# Tuning a minibinder against Synechocystis sll1735

The target is sll1735, an uncharacterized protein from Synechocystis sp.

Target sequence, possibly a single domain: MPNIVEIAVSDERFSTLVTAVTAANLVDVLQSPGPFTVFAPTDTAFAKLPPGTITTLVQNIPQLARILTYHVVAGKFTQADLCRLSTVDSVEGSPIAIDCTEGFEVKNATVIIPDIEADNGIIHVIDNVILMG

The site is mostly helical, with valines, threonines and alanines lying beside a polar loop. A 92-residue minibinder meets it with its second and third helices.

Starting binder: DHFDYNFEGIDKRELRKFKRELKRIKKRAKTVSEFRREFLLLTIRFVSRAMKAGDMNLAMQIVKFALFMAEHFFANGSKKEVDAAVDDFDNN

The two are predicted to dock like this:
Amino acid sequence: MPNIVEIAVSDERFSTLVTAVTAANLVDVLQSPGPFTVFAPTDTAFAKLPPGTITTLVQNIPQLARILTYHVVAGKFTQADLCRLSTVDSVEGSPIAIDCTEGFEVKNATVIIPDIEADNGIIHVIDNVILMG
Amino acid sequence: DHFDYNFEGIDKRELRKFKRELKRIKKRAKTVSEFRREFLLLTIRFVSRAMKAGDMNLAMQIVKFALFMAEHFFANGSKKEVDAAVDDFDNN
């Protein structure tokens, strides 16, 4: 069973995410045993940001790392697990609002593919980049 | 669709190694998907090495090139377009 990084590298939808994680020096962390739950934006999700945003963020590695670790939760949380919660704490430290009343939403994003199992956790694919605050 | 190169102050030996491996991947990969996978693995290795060595300019140029490739070629490009982008990077 592949780990979270191996899944992201092998799936064409996550080229921007893999590059951002690499720039933030988070590859080794996300390959560690965890377990982790990752809300993974697609390349289409990143494209919804204003033009030049990700290029600017990779030049501010501390801020990029905060945004990326906001997408990570320590522990293995399925959709069923998350939908019993109103929030879950990110690795960044800020809470992520969970709303399952009309689908499966995390903060400002819809989970479009839930419960992708990895050797070291779970990936939930999201349609927007989520931000603290 | 043109990448803006800035190789001032970088470890030129490491850049040549990256370019050499990049050309090998271009020649070996038959599809964009195959190139993408190998290229992202190469990016992980060389960016990590550059950061550990303190060469943040090299790390950043590789990251920016990877973002450029993802934006312009990996979803909607042809292998011919990918190869041309690799050749452009290699020649600068």
């Amino acid at each position: 069973m592949p780990n979270i990084v191996e899944i992201a590298v092998s799936d064409e939808r996550f080229s921007t995410l893999v590059t951002a994680v690499t720039a933030a020096n988070l590859v080794d962390v996300l390959q560690s045993p965890g377990p982790f739950t990752v809300f993974a934006p697609t390349d289409t999700a990143f494209a919804k940001l204003p033009p030049g945003t990700i290029t600017t963020l990779v030049q501010n590695i501390p801020q990029l790392a905060r945004i990326l670790t906001y997408h990570v939760v320590a522990g293995k949380f399925t959709q069923a697990d998350l939908c019993r919660l109103s929030t879950v704490d990110s690795v960044e430290g800020s809470p992520i609002a969970i709303d399952c009343t009309e689908g499966f939403e995390v903060k400002n994003a819809t989970v479009i593919i839930p419960d992708i199992e990895a050797d070291n956790g779970i990936i939930h694919v999201i349609d927007n980049v989520i931000l603290m605050g | 669709d043109h990448f803006d190169y800035n190789f001032e102050g970088i470890d030129k030996r490491e850049l040549r190694k990256f370019k050499r491996e990049l050309k090998r991947i271009k020649k070996r990969a038959k599809t964009v998907s195959e190139f993408r996978r190998e290229f992202l693995l190469l990016t992980i290795r060389f960016v990590s090495r550059a950061m550990k060595a303190g060469d943040m300019n090299l790390a950043m140029q590789i990251v920016k090139f990877a973002l450029f490739m993802a934006e312009h070629f990996f979803a909607n490009g042809s292998k011919k377009e990918v190869d041309a982008a690799v050749d452009d990077f290699d020649n600068n």

All structures are computed, and whether binding rises or falls is a prediction that no experiment has checked. Each variant mutates the binder, starting from the best design so far, and only improvements carry forward.

## Val63 to Ile, Ala66 to Ser

In helix 3, Val63 touches target Ala23 and Val58, and Ala66 touches target Thr19. What do slightly larger side chains do?

Predicted affinity is higher, and both mutations are kept. Ile63 retains the same partners, while Ser66 adds a hydrogen bond to Thr19. Pairing the hydroxyls may help, though either mutation could be responsible.

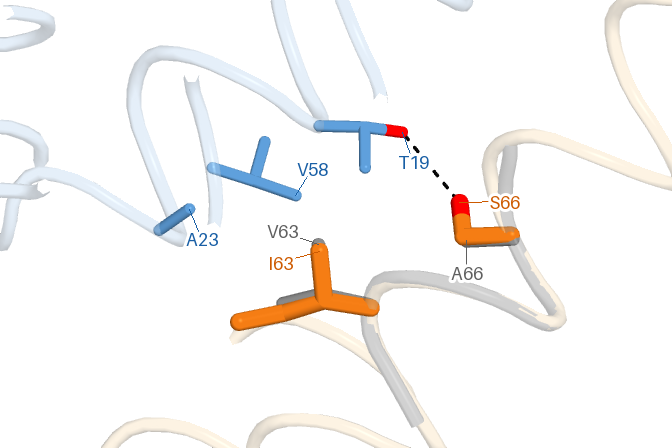
Val63 to Ile and Ala66 to Ser, with old side chains gray, new ones orange, and target Thr19, Ala23 and Val58 blue. Only one of the repeated predictions is pictured each time, with dashes for its possible hydrogen bonds; the text counts only contacts that most of the models share.

## Arg36 to Thr, Leu40 to Asn

In helix 2, Arg36 hydrogen-bonds to the target backbone at Ala8, Val9 and Asp11, bonds to Ser15 and touches Glu12. Leu40 meets target Val18. Can small polar residues substitute?

The modelled interaction gets much weaker. Thr36 only touches Glu12, and although Asn40 bonds to the Val9 backbone, that probably cannot replace arginine's network.

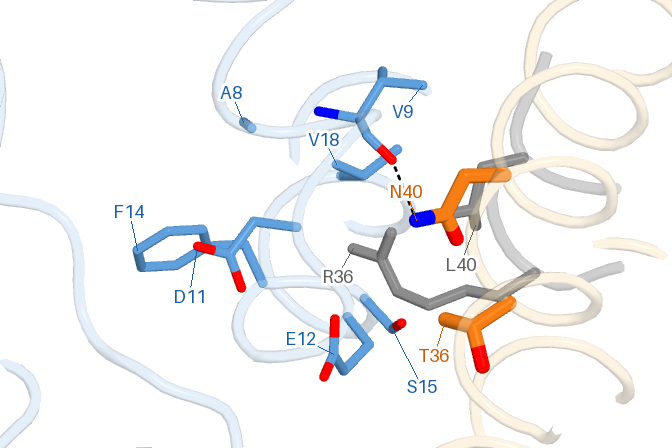
Arg36 to Thr and Leu40 to Asn, with target Val9, Glu12 and Val18.

## Lys64 to His, Ser66 to Tyr

Lys64 rests against target Gln59, and Ser66 bonds to target Thr19. How does helix 3 fare with two rings?

Predicted affinity is far lower, and the binder cannot be placed reliably. Tyrosine may be too bulky beside Thr19, but its effect is not isolated.

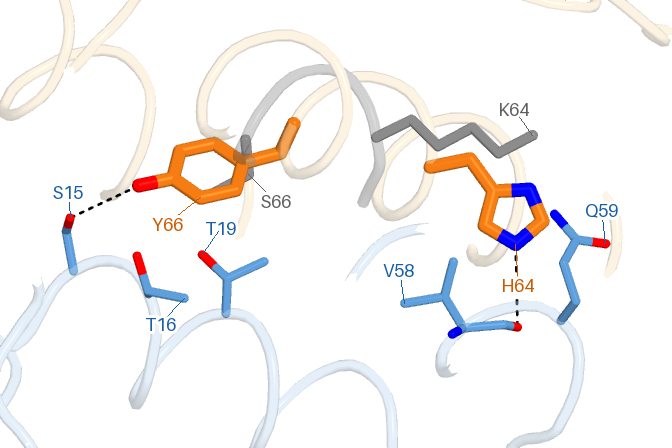
Ser66 to Tyr and Lys64 to His, with target Thr19 and Gln59.

## Val47 to Thr, Asn92 to Gln

Val47 in helix 2 touches target Thr22, while terminal Asn92 has no lasting contact. Do these conservative mutations matter?

The pair is predicted to weaken binding. Thr47 still meets Thr22 and Gln92 remains unengaged. Partly burying a hydroxyl may be costly, but the contacts give no clear explanation.

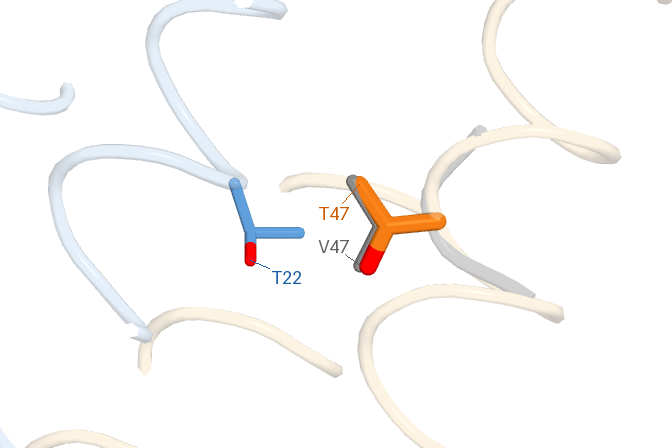
Val47 to Thr beside target Thr22.

## Arg36 to Val, Leu67 to Thr

Arg36 holds the target backbone, and Leu67 in helix 3 lies against target Thr19, Ile54 and Val58. What if both shrink?

This variant is expected to be a much weaker binder, with no dependable bound arrangement. Lost hydrogen bonds and reduced nonpolar packing could both contribute.

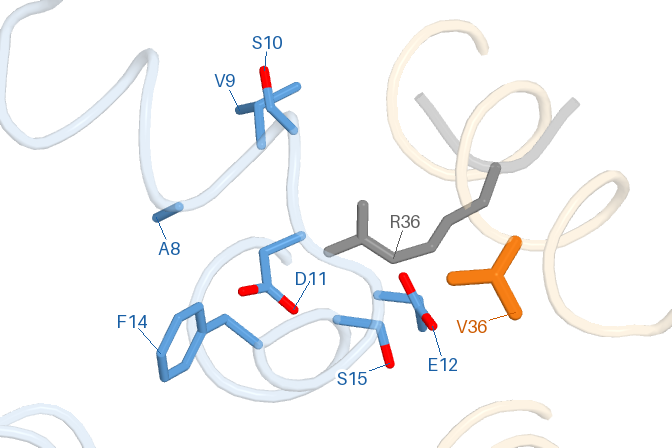
Arg36 to Val, with target Ala8, Val9 and Asp11.

## Leu40 to Arg

Leu40 contacts target Val18, one helical turn from the binder's Arg36. What does another arginine bring?

Predicted affinity is far lower, and no convincing complex emerges. A long, charged side chain probably fits poorly against nonpolar Val18.

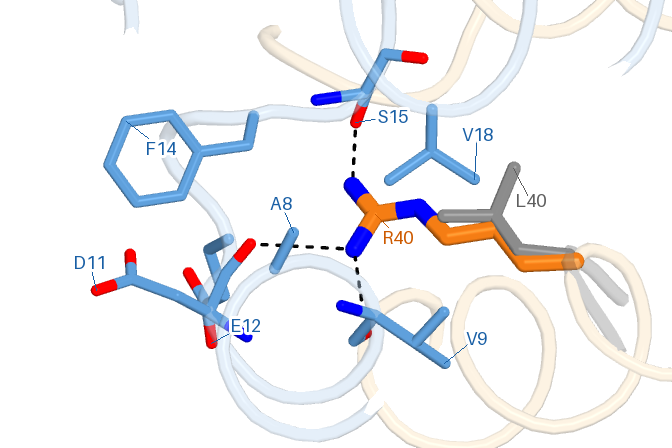
Leu40 to Arg, with target Val9, Ser15 and Val18.

## Arg36 to Lys

Arg36 bonds to three target backbone positions and Ser15. Is lysine, also positive, equivalent?

The modelled interaction gets much weaker. Lys36 bonds to target Ser15 and the Glu12 backbone but loses the original three backbone bonds. Arginine's flat array of donors seems to supply what charge alone cannot.

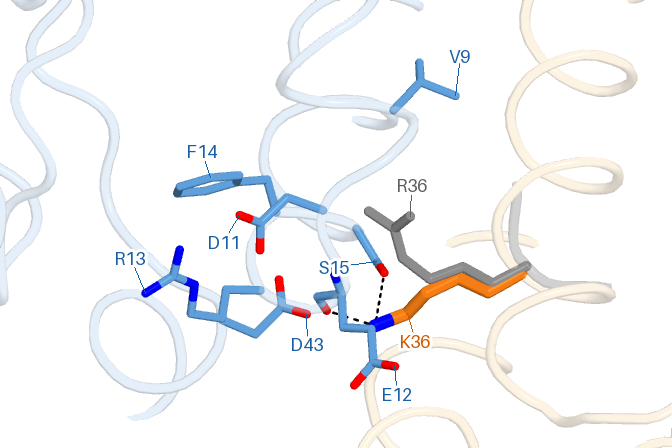
Arg36 to Lys, with target Asp11, Glu12 and Ser15.

## Ile44 to Met

Ile44 in helix 2 sits against target Thr22 and Val27. What does a longer, flexible side chain change?

Predicted affinity is about the same, so Ile44 stays. Met44 additionally reaches target Val5 and Val9, perhaps offset by its flexibility and by contacts lost along binder helix 3.

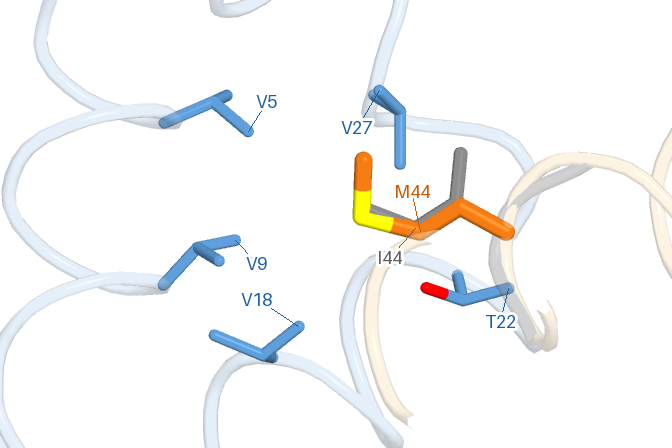
Ile44 to Met, with target Val5, Val9, Thr22 and Val27.

## Arg37 to Met, Met51 to Val

In helix 2, Arg37 hydrogen-bonds to target Ser10, and Met51 touches target Ala23. How do these nonpolar replacements fare?

They are predicted to weaken binding greatly. Met37 touches Ser10 without bonding, and Val51 has no stable contact, apparently lacking the reach. Either loss could matter.

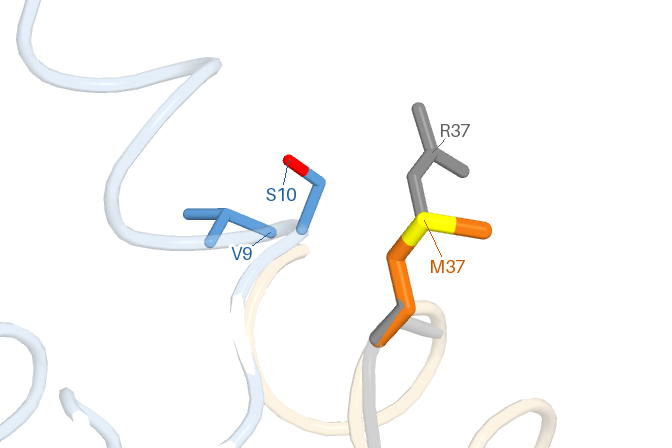
Arg37 to Met beside target Val9 and Ser10.

## Thr43 to Ile, Phe73 to Leu

Thr43 in helix 2 grazes target Thr22, and Phe73 in helix 3 has no regular partner. What follows from changing both?

The modelled interaction is essentially unchanged, and neither mutation is kept. Both new residues remain peripheral, which may explain the indifference.

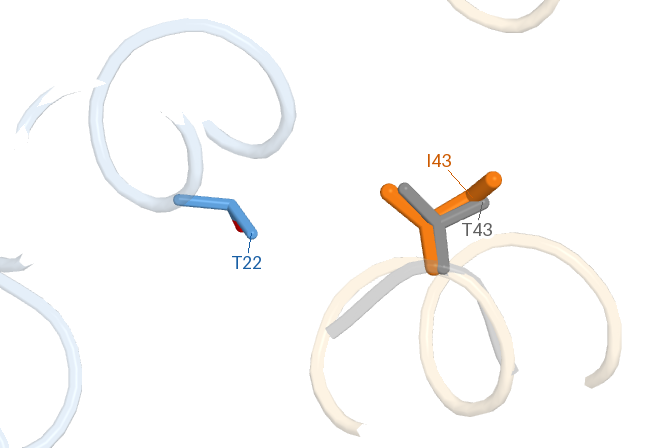
Thr43 to Ile beside target Thr22.

## Arg36 to Tyr, Leu67 to Gly

Arg36 bonds around the target loop, while Leu67 covers target Thr19, Ile54 and Val58. Can tyrosine and glycine serve?

Predicted affinity is far lower, and the binder's placement is uncertain. Tyrosine lacks arginine's multiple donors, while glycine removes packing and may loosen the helix.

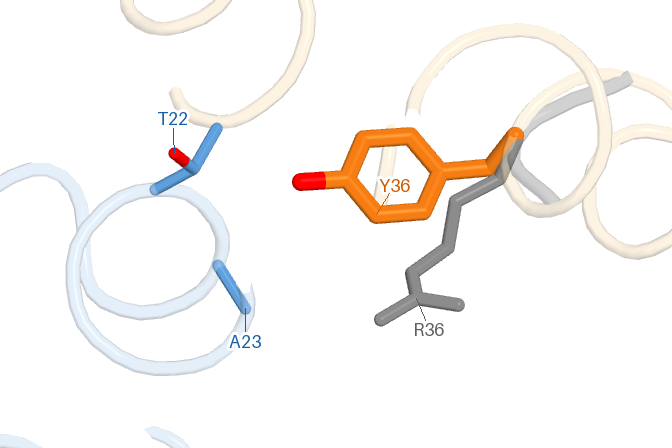
Arg36 to Tyr, with the old binder laid onto the new pose and target Thr22 and Ala23 drawn.

## Arg36 to Asn

Arg36 reaches both the target backbone and Ser15. Can an amide make those bonds?

A much weaker binder is expected. Asn36 keeps only the Ser15 bond, probably being too short to reach the rest.

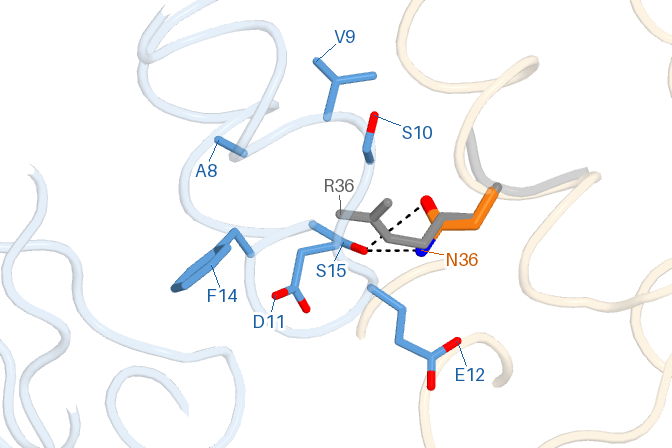
Arg36 to Asn, with target Ala8, Val9, Asp11 and Ser15.

## Lys64 to Gln, Ala75 to Lys

Lys64 touches target Gln59, while Ala75, in a binder loop, has no consistent contact. What happens when both change?

The modelled interaction gets stronger, making this the best design so far. Gln64 hydrogen-bonds to the backbone of target Thr55, and Lys75 bonds to target Thr44. Either new bond may underlie the gain.

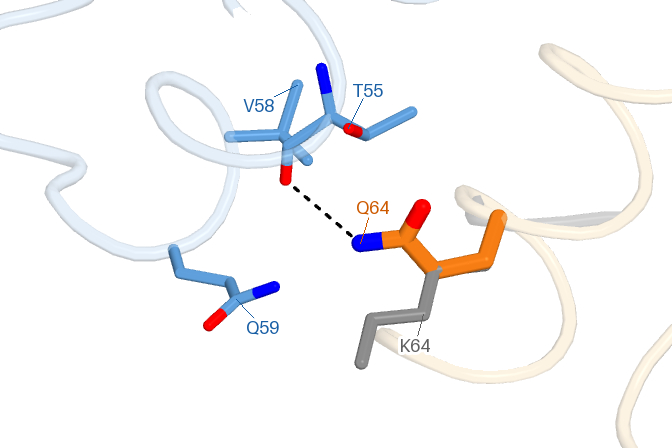
Lys64 to Gln, with target Thr55, Val58 and Gln59.

## Arg36 to Leu, Gln64 to Leu

Both residues bond to target backbone, Arg36 around Val9 and Gln64 at Thr55. Can nonpolar packing do their work?

Predicted affinity is far lower. Leu36 touches only target Glu12, and Leu64 merely brushes the surface. Leucine side chains cannot hydrogen-bond, which likely explains the drop.

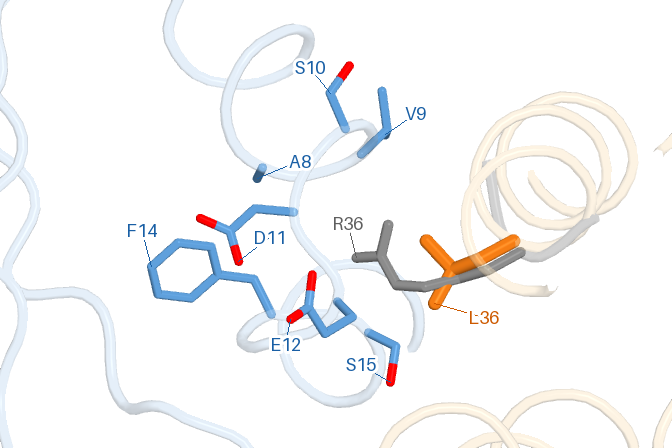
Arg36 to Leu, with target Val9, Asp11 and Glu12.

## Met51 to Lys

Met51 rests on target Ala23. What does a similarly long side chain with a charged tip do?

It is predicted to strengthen binding and is kept. Lys51 hydrogen-bonds to the Ala23 backbone and target Asn25, suggesting that this edge suits a long donor. The gain comes despite binder Arg37 losing its bond to target Ser10.

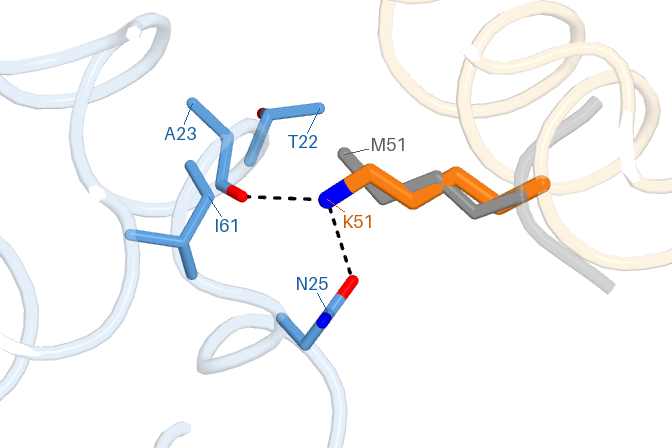
Met51 to Lys, with target Ala23 and Asn25.

## Lys51 to Ile

Lys51 bonds to target Ala23 and Asn25. How does a branched hydrocarbon compare?

The modelled interaction gets weaker, so Lys51 stays. Ile51 touches Asn25 but makes neither bond, the likely cause of the decline.

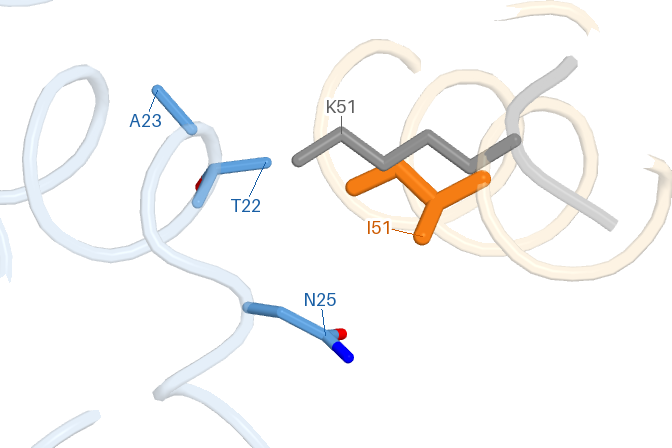
Lys51 to Ile, with target Thr22, Ala23 and Asn25.

## What this target wants from a binder

The best design overall combines Met51 to Lys, Val63 to Ile, Lys64 to Gln, Ala66 to Ser and Ala75 to Lys. Its predicted affinity is far higher than the starting design's, and its interface is modelled with confidence.

Final binder: DHFDYNFEGIDKRELRKFKRELKRIKKRAKTVSEFRREFLLLTIRFVSRAKKAGDMNLAMQIIQFSLFMAEHFFKNGSKKEVDAAVDDFDNN

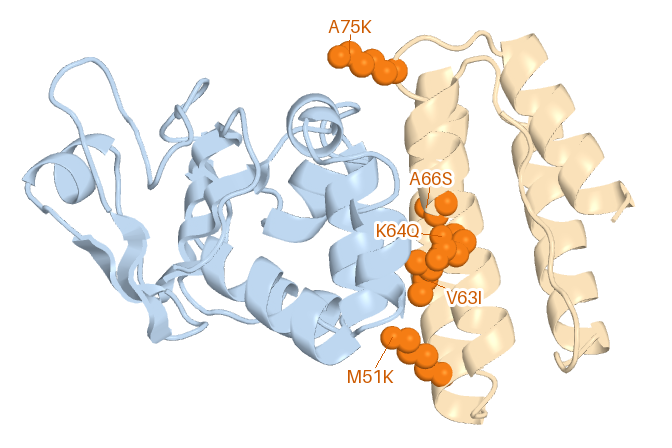
The final complex, with the target pale blue, the binder pale orange and mutated side chains as orange spheres.

The predictions favor arginine at binder position 36, bonding to target Ser15 and the backbone of Ala8, Val9 and Asp11. Even lysine is a poor substitute.

They also favor a nonpolar center, with binder Leu40, Leu41, Ile44 and Val47 covering target Val9, Val18, Thr22 and Val27. Binder Met60, Ile63 and Leu67 gather around target Val58, and methionine is tolerated at binder position 44.

Around this center, the predictions favor hydrogen-bond donors on the binder. Lys51 has the clearest support, while Ser66, Gln64 and Lys75 each arrive with a second mutation. Avoid replacing Arg36, putting arginine at 40 or using branched nonpolar residues at 51. Paired mutations also argue, less firmly, against bulk at 66, polarity at 47 and shrinking Leu67.